Substitutions in a nanobody against a bacterial peptidyl-prolyl cis-trans isomerase

The surface that the nanobody covered on this bacterial peptidyl-prolyl cis-trans isomerase combined a cluster of aromatic side chains, a neighbouring patch of charged residues, and two loops rich in small residues. The structures and outcomes described here were all computational predictions, untested by experiment.

Target sequence: MTALKLEDTQVGTGPEAITGDTVEVHYIGRLADGKQFDTSCDRGQPFSFRLGAGQVIPGWDSGIVGMKVGGKRRLFIPANLAYGAASPSPDIPANSPLIFDVELLKVTKP

Starting nanobody sequence: QVQLVESGGGLVQAEGSLRLSCLVSGDVRYIIYMGWYRQAPGKQREFVARITWPNSTYYADSVRGRFTISKDNSKKTLYLQMGSLQPEDTAVYYCRLQARGDYWGQGTQVTVSS

Computed backbone of the complex, before any changes:
């Protein structure tokens, strides 16, 4: 995995997320071998952040732009757009590419 | 310029509770994780708890079940809820932020009396 790859598994019909918007998502994060390391679904609470503001990994800031509310997208994120050489936990080795399934739930304009 | 400012430390009796806060000031982008570390006199600094972005948590075995790490992105604040405190938890507690840079706070003293 050498570049950000995006696959829309469902195209939404609602408002489009663009840089500067606040978005709410559900997500499942997996390593390249399929092992899950994180999800918002266990807590029932969406994760909220301002798109393009560097509040999340670079692959999210780039990869979520253009989704529409109700949409689902799989992000294939190379390590340099994720955690890079850092290992944030024992479950996530250094230089790990990541796969996220992201569902866009809400867009709030600035 | 990024600064981390801890607060909430103090003196507490054994079995008591404290909540530590760490306020992030300045512009920091692409946070990989934040965490808490502690250092008792004469010992090396040790890992306590970590929260990664988006929201995974990890704990040292010695604190699992007693401490809870959390964050509030809107307030740019990291928390450590410490319960069932014991004298061996006495230490200076440090907030850490890993992004492109590696940032540490000044520390806050936690003292647990028997």
């Amino acid at each position: 995995m050498t570049a950000l790859k995006l696959e829309d598994t469902q195209v939404g019909t609602g408002p489009e997320a663009i840089t500067g918007d606040t978005v709410e998502v559900h997500y499942i994060g997996r390593l390249a071998d399929g092992k899950q390391f994180d999800t918002s679904c266990d807590r029932g609470q969406p994760f909220s952040f301002r798109l393009g503001a560097g509040q999340v990994i670079p692959g999210w800031d780039s990869g979520i732009v253009g989704m529409k509310v109700g949409g689902k997208r799989r992000l294939f994120i190379p390590a340099n757009l994720a955690y890079g050489a850092a290992s944030p936990s024992p479950d996530i080795p250094a230089n790990s590419p990541l796969i996220f399934d992201v569902e866009l739930l809400k867009v709030t304009k600035p | 310029q990024v600064q981390l400012v801890e607060s909430g430390g103090g003196l507490v009796q054994a079995e008591g509770s404290l909540r530590l806060s760490c306020l992030v000031s300045g512009d920091v982008r692409y946070i990989i994780y934040m965490g808490w570390y502690r250092q008792a006199p004469g010992k090396q600094r040790e890992f306590v708890a970590r929260i990664t972005w988006p929201n995974s948590t990890y704990y040292a075995d010695s604190v699992r079940g007693r401490f809870t790490i959390s964050k509030d992105n809107s307030k740019k604040t990291l928390y450590l809820q410490m319960g069932s405190l014991q004298p061996e938890d006495t230490a200076v507690y440090y907030c850490r932020l890993q992004a492109r840079g590696d940032y540490w706070g000044q520390g806050t003293q936690v003292t647990v009396s028997s």

Residues were numbered sequentially along each chain, not by an antibody scheme. At the start, the binder's CDR1 loop placed R29 and Y30 against target G54, and I32 and Y33 against target P88. In CDR2, W53 touched target V56, P54 met the aromatic cluster, and N55 and S56 hydrogen-bonded to target D38, while R50 and Y58 reached target P88 and S89. Each mutant was made from the best design so far, the incumbent, and compared with it. Substitutions were carried forward only when the mutant became the incumbent.

1. The mutant with R to F at position 100 was predicted to be a worse binder than the incumbent. This CDR3 arginine had made no steady contact with the target, yet the mutant could not be placed with confidence. The contacts did not explain the loss.

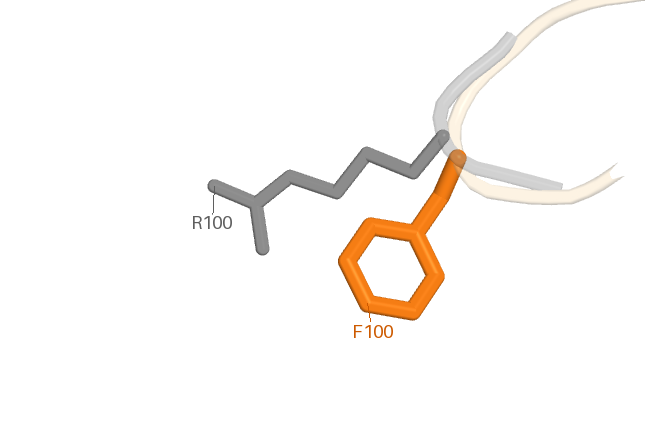
R to F at position 100, laid onto the earlier pose, with the old side chain gray and the new one orange; target residues, blue in close-ups, were too distant to draw. In every panel, a dashed line is a polar contact in that particular model; the discussion ignores those that don't recur across predictions.

2. Y to K at position 58 was expected to lower affinity for the target. The CDR2 tyrosine had hydrogen-bonded to target S89 and rested against it, whereas the lysine mutant had no reliable pose. A flexible, charged chain may have been a poor replacement for a ring lying against this loop.

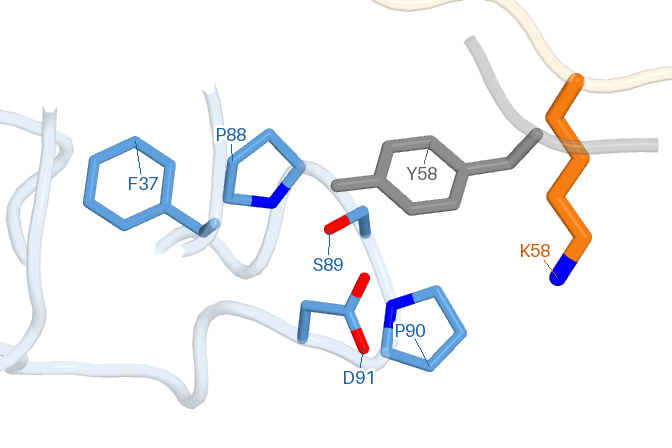
Y to K at position 58, with target F37, P88, S89, P90 and D91.

3. With P to H at position 54 and Q to Y at position 98, predicted binding was stronger, and this mutant became the incumbent. Proline had touched target Y27, F47, W60 and F100; histidine instead hydrogen-bonded to target D38 and Y83, and through its backbone to R43. Binder Y98 reached target A86, where glutamine had made no steady contact. Binder W53 lost a hydrogen bond to target Q55 but gained packing against F47, I57 and W60. That reseating may have helped, though neither substitution could be credited alone.

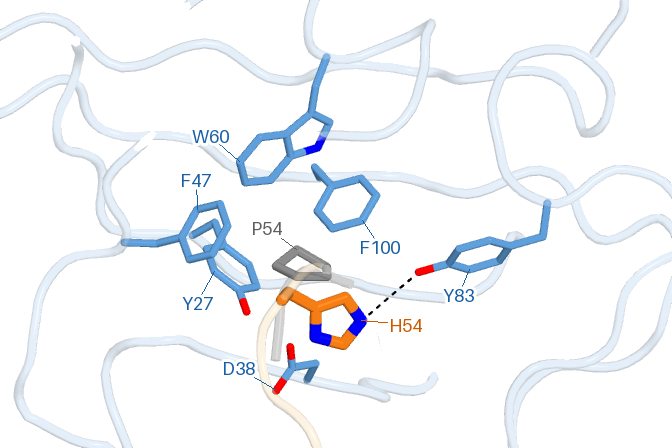
P to H at position 54, with target Y27, D38, F47, W60, Y83 and F100.

4. The mutant with R to S at position 29 and Y to N at position 30 was modelled as a far worse binder. R29 had hydrogen-bonded to the backbone of target A53, while Y30 had covered target G54, I57 and P58. No dependable pose remained, perhaps because two short polar side chains could not cover the same surface.

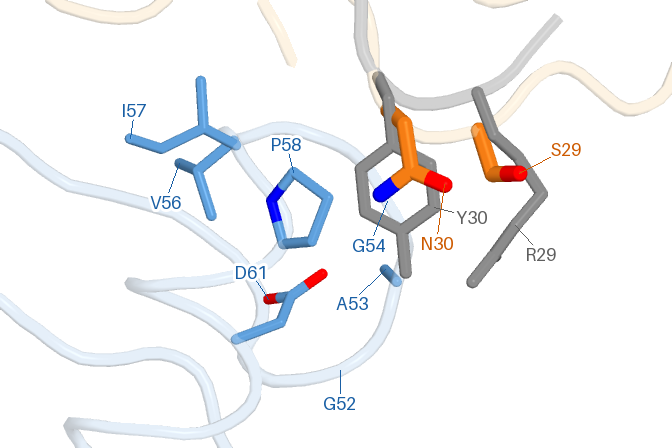
R to S at position 29 and Y to N at position 30, with target A53, G54, I57 and P58.

5. Y to K at position 30 and Y to N at position 58 were expected to lower affinity sharply. The pair removed one ring from target G54, I57 and P58 and another from target S89, leaving the binder's placement uncertain. Y30's hydrogen bond to target G54 had used only backbone atoms, so lost ring packing at either site seemed the likelier cause.

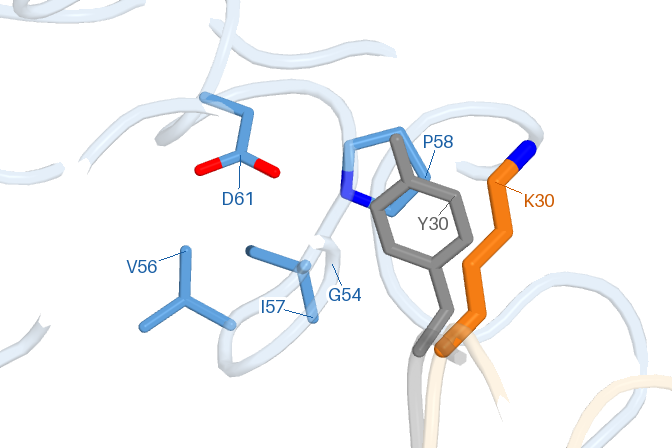
Y to K at position 30, laid onto the earlier pose, with target G54, I57 and P58.

6. With I to S at position 32, computed binding was weaker than for the incumbent. Isoleucine had leaned on the ring of target Y83, and the serine mutant found no convincing pose. This single substitution suggested that nonpolar bulk mattered here, which a small hydroxyl side chain could not supply.

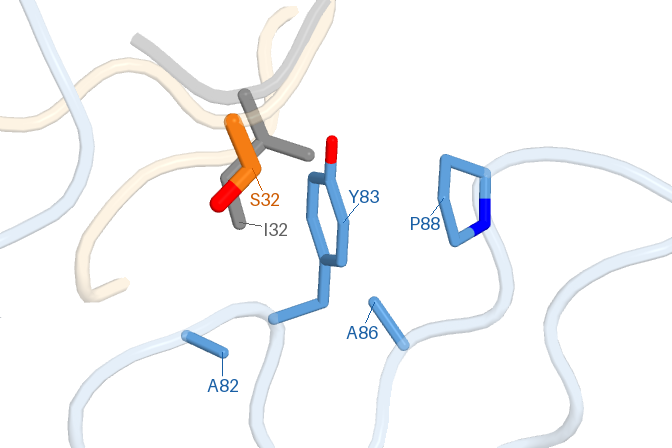
I to S at position 32, with target A82, Y83, A86 and P88.

7. The mutant with I to R at position 31 and S to G at position 56 was predicted to be a worse binder. Position 31 only grazed the target before and after, while glycine lacked the hydroxyl of S56 and lost the hydrogen bond to target D38. The pose shifted: the binder's own F47 met target S89 and P90, but R29 left target A53 and G54, and Y30 left target I57. The new contacts apparently did not repay those losses.

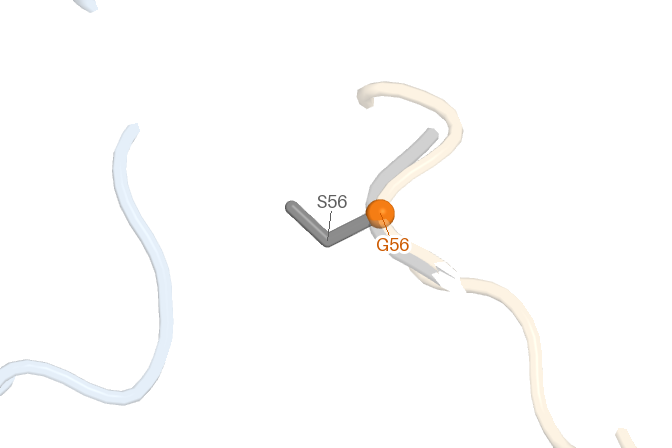
S to G at position 56, with the old binder laid onto the new pose and no target residue near enough to draw.

8. R to L at position 29 and H to P at position 54 were expected to lower affinity greatly. R29 had hydrogen-bonded to target A53, and H54 to target D38 and Y83. Neither new side chain could form such bonds, and the complex was not confidently modelled. Since proline had been accommodated in the starting design, it could not simply be assigned the blame.

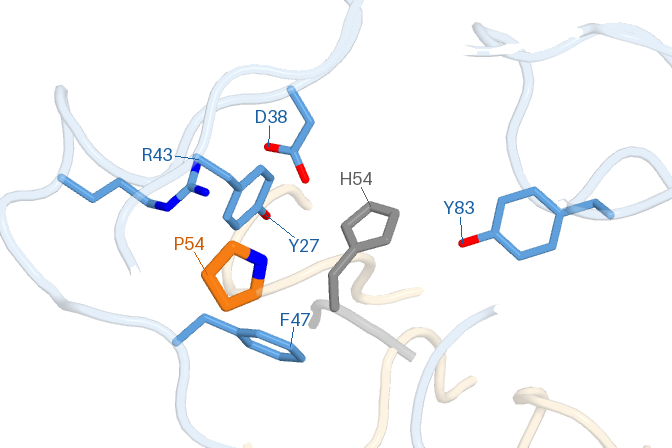
H to P at position 54, with target Y27, D38, R43, F47 and Y83.

9. With R to K at position 29 and I to M at position 32, predicted binding was weaker. The substitutions kept a positive charge where R29 had met target A53 and G54, and a nonpolar chain where I32 had met target Y83, yet no trustworthy pose emerged. Shape may have mattered as well as chemical class at one or both positions.

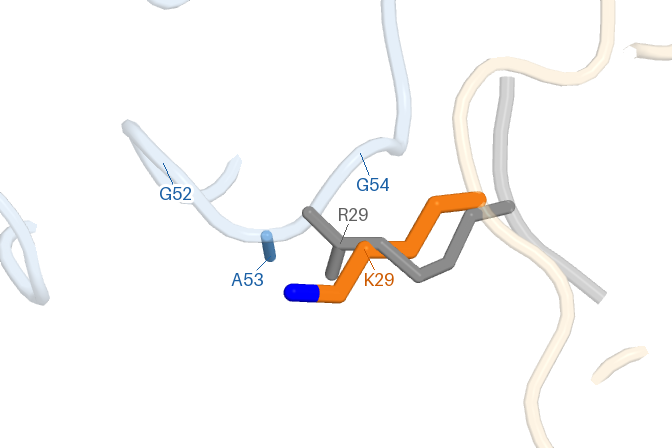
R to K at position 29, with target G52, A53 and G54.

10. The mutant with S to R at position 56 and Y to V at position 98 was modelled as a better binder and became the incumbent. Where serine had hydrogen-bonded to target D38, arginine formed a salt bridge with it and also reached the backbone of target F37. Valine only brushed target A86, against which tyrosine had packed, and binder H54 gained contact with target F47. The charge pairing was a plausible contributor, but it was not tested alone.

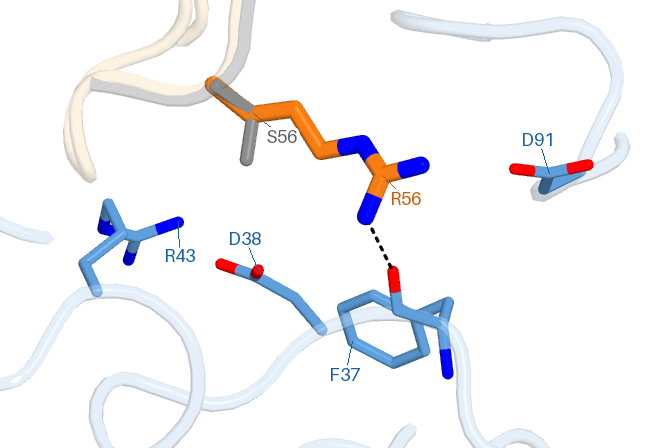
S to R at position 56, with target F37, D38, R43 and D91.

11. R to P at position 29 and W to M at position 53 were expected to lower affinity severely. Tryptophan had nestled among target F47, V56, I57, W60 and Y83, hydrogen-bonding to Y83; methionine touched only target Q55. Proline lost the bond to target A53, and binder H54 lost its bond to target D38. Vacating the hydrophobic pocket was probably costly, although the proline could have contributed.

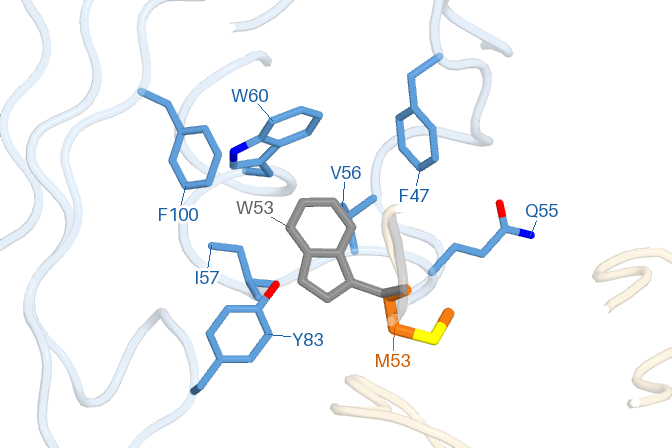
W to M at position 53, with target F47, Q55, V56, I57, W60 and Y83.

12. With R to K at position 29 and Y to H at position 33, computed binding was weaker. Lysine still lay against target G54 but lacked arginine's hydrogen bond to A53. Histidine kept tyrosine's contact with target P88, while binder I32 lost its own. Small losses on both target loops may have added up.

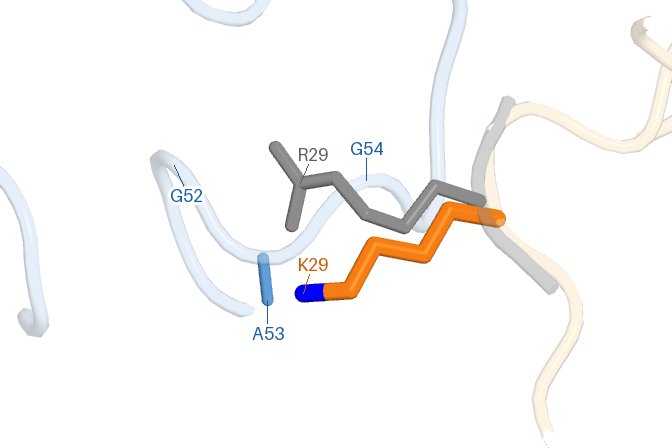
R to K at position 29, with target G52, A53 and G54.

13. The mutant with R to F at position 100, now made from the newer incumbent, was predicted to be a far worse binder. Again the arginine had no lasting target contact, and again the mutant's pose was uncertain. An indirect effect on the shape of CDR3 was possible, but the contacts offered no explanation.

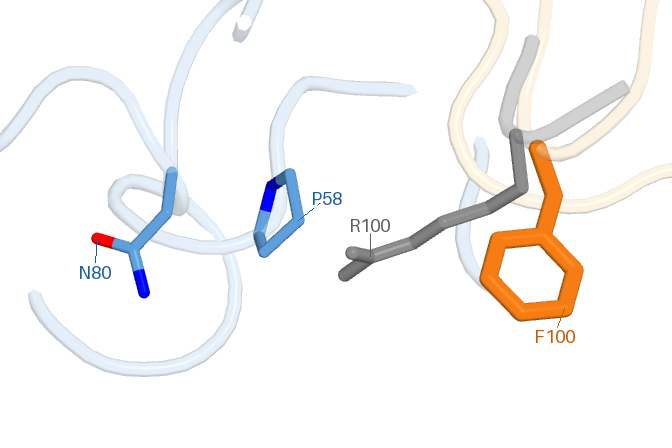
R to F at position 100, laid onto the earlier pose, with target P58 and N80.

14. Y to N at position 30 and I to T at position 32 were expected to lower affinity greatly. The old side chains had covered target G54, I57 and P58 on one side and Y83 and P88 on the other. Their smaller, more polar replacements gave no reliable complex, reinforcing the inference that CDR1 relied on nonpolar packing.

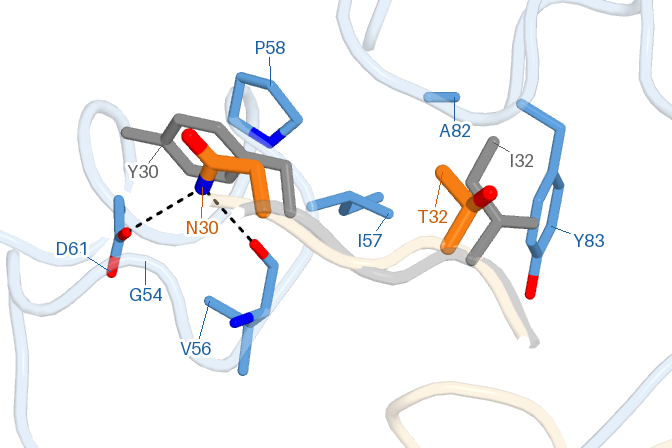
Y to N at position 30 and I to T at position 32, with target G54, I57, P58 and Y83.

15. With R to L at position 29 and R to S at position 56, predicted binding was about the same, and the incumbent stayed. Leucine kept contact with target G54 without bonding to A53. Serine replaced the salt bridge with hydrogen bonds to target D38 and R43. Neither arginine therefore seemed indispensable, and leucine alone became a less likely explanation for mutant 8.

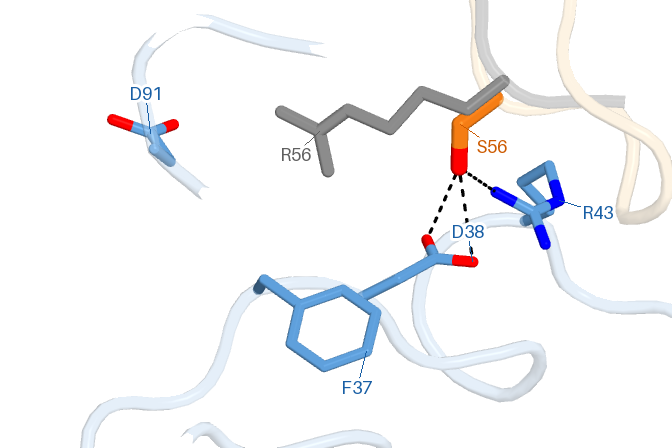
R to S at position 56, with target F37, D38, R43 and D91.

16. The mutant with R to S at position 50 and N to F at position 55 was modelled as a worse binder. Serine kept a hydrogen bond to the backbone of target P88, but both it and binder I32 lost their packing there. Phenylalanine pressed against target F47, which asparagine had only skimmed, and binder Y33 and T52 gained contacts with target S87 and P88, respectively. These gains apparently did not compensate.

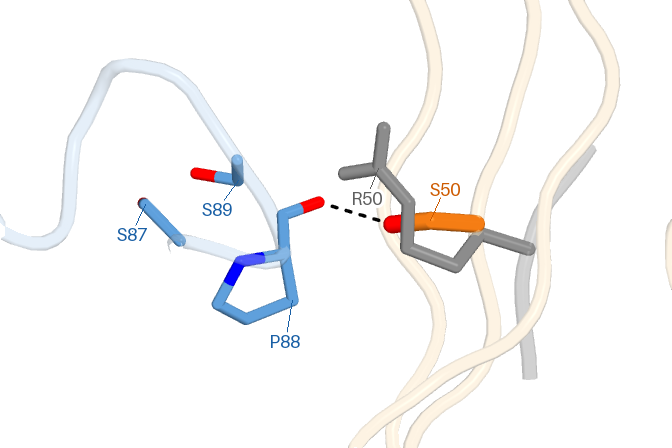
R to S at position 50, with target S87, P88 and S89.

17. H to L at position 54 was expected to raise affinity greatly, and this mutant became the incumbent. Leucine gave up histidine's hydrogen bonds to target D38 and Y83 and settled against target Y27, F47 and F100, with its backbone bonded to target R43. The gain belonged to this substitution alone and probably reflected a good fit to the aromatic cluster. Nonpolar character was not the whole explanation, since proline had touched the same rings in lower-ranked company at the start.

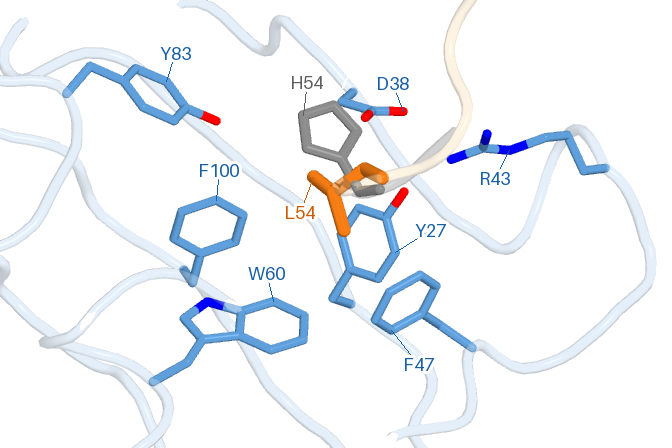
H to L at position 54, with target Y27, D38, R43, F47, Y83 and F100.

18. With Y to M at position 33 and W to I at position 53, computed binding was far weaker. Methionine preserved contact with target P88. Isoleucine touched target Q55, V56, I57 and Y83, but lacked tryptophan's reach to F47 and W60 and its hydrogen bond to Y83. Binder R29 also left target A53 and G54. As in mutant 11, a smaller residue seemed unable to fill the pocket.

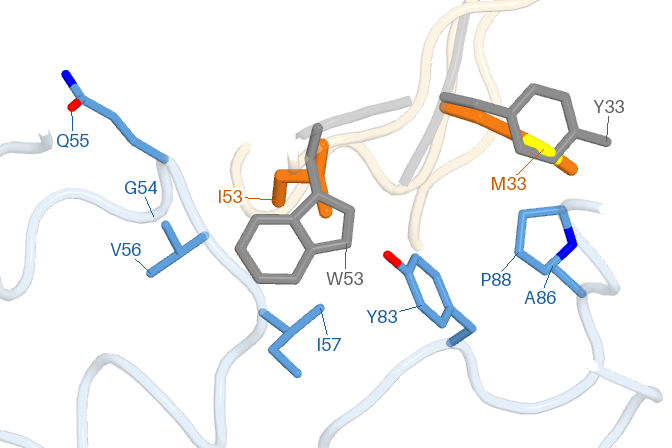
W to I at position 53 and Y to M at position 33, with target Q55, V56, I57, Y83 and P88.

19. The mutant with R to Q at position 29 and L to I at position 54 was predicted to be a worse binder. Glutamine preserved the contacts with target A53 and G54. Isoleucine kept target Y27 and F47 but exchanged F100 for W60, and binder I32 lost target P88. Branching nearer the backbone may have suited the cluster less well, though the two substitutions were not separated.

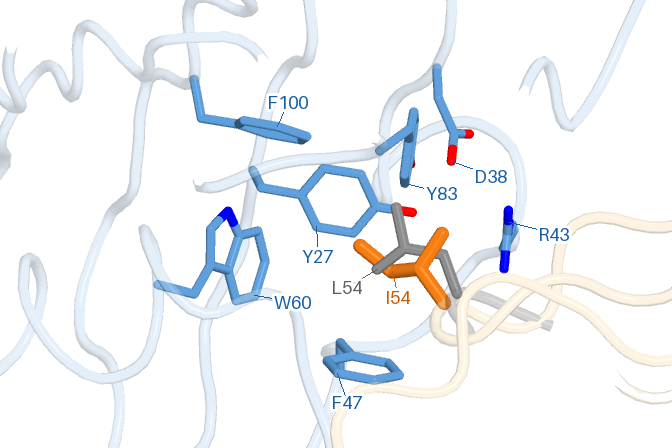
L to I at position 54, with target Y27, F47, W60 and F100.

The best design was mutant 17, which had a confidently modelled interface and was predicted to bind far better than the start. Its net substitutions were P to L at position 54, S to R at position 56 and Q to V at position 98.

Final nanobody sequence: QVQLVESGGGLVQAEGSLRLSCLVSGDVRYIIYMGWYRQAPGKQREFVARITWLNRTYYADSVRGRFTISKDNSKKTLYLQMGSLQPEDTAVYYCRLVARGDYWGQGTQVTVSS

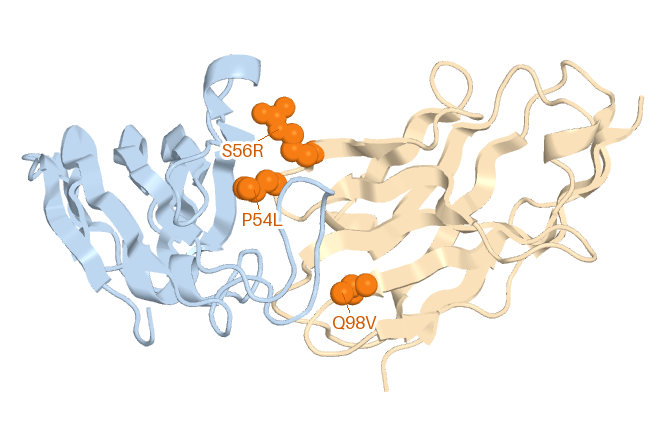
The whole final complex, with the target pale blue, the binder pale orange and the side chains that differed from the start as orange spheres.

The predictions favored a hydrophobic CDR2 tip: a large aromatic tryptophan at binder position 53, reaching target F47, W60 and Y83, and leucine at 54 against target Y27, F47 and F100. Beside it, they favored a hydrogen-bonding residue at 56. Arginine there finally formed salt bridges with target D38 and D42, despite the like charge of nearby R43, although serine did about as well in one paired mutant.

Around that centre, the predictions favored a tyrosine ring at binder position 30 over target G54, I57 and P58, nonpolar isoleucine at 32 against target Y83, and binder Y33, R50 and Y58 along target P88 and S89. Position 29 appeared to tolerate leucine, and no preference at 98 was isolated. The changes to avoid, several judged only from paired substitutions, were shrinking W53, putting small polar residues at 30 or 32, removing the ring at 58, and replacing binder R100 with phenylalanine, even though that arginine made no steady contact with the target.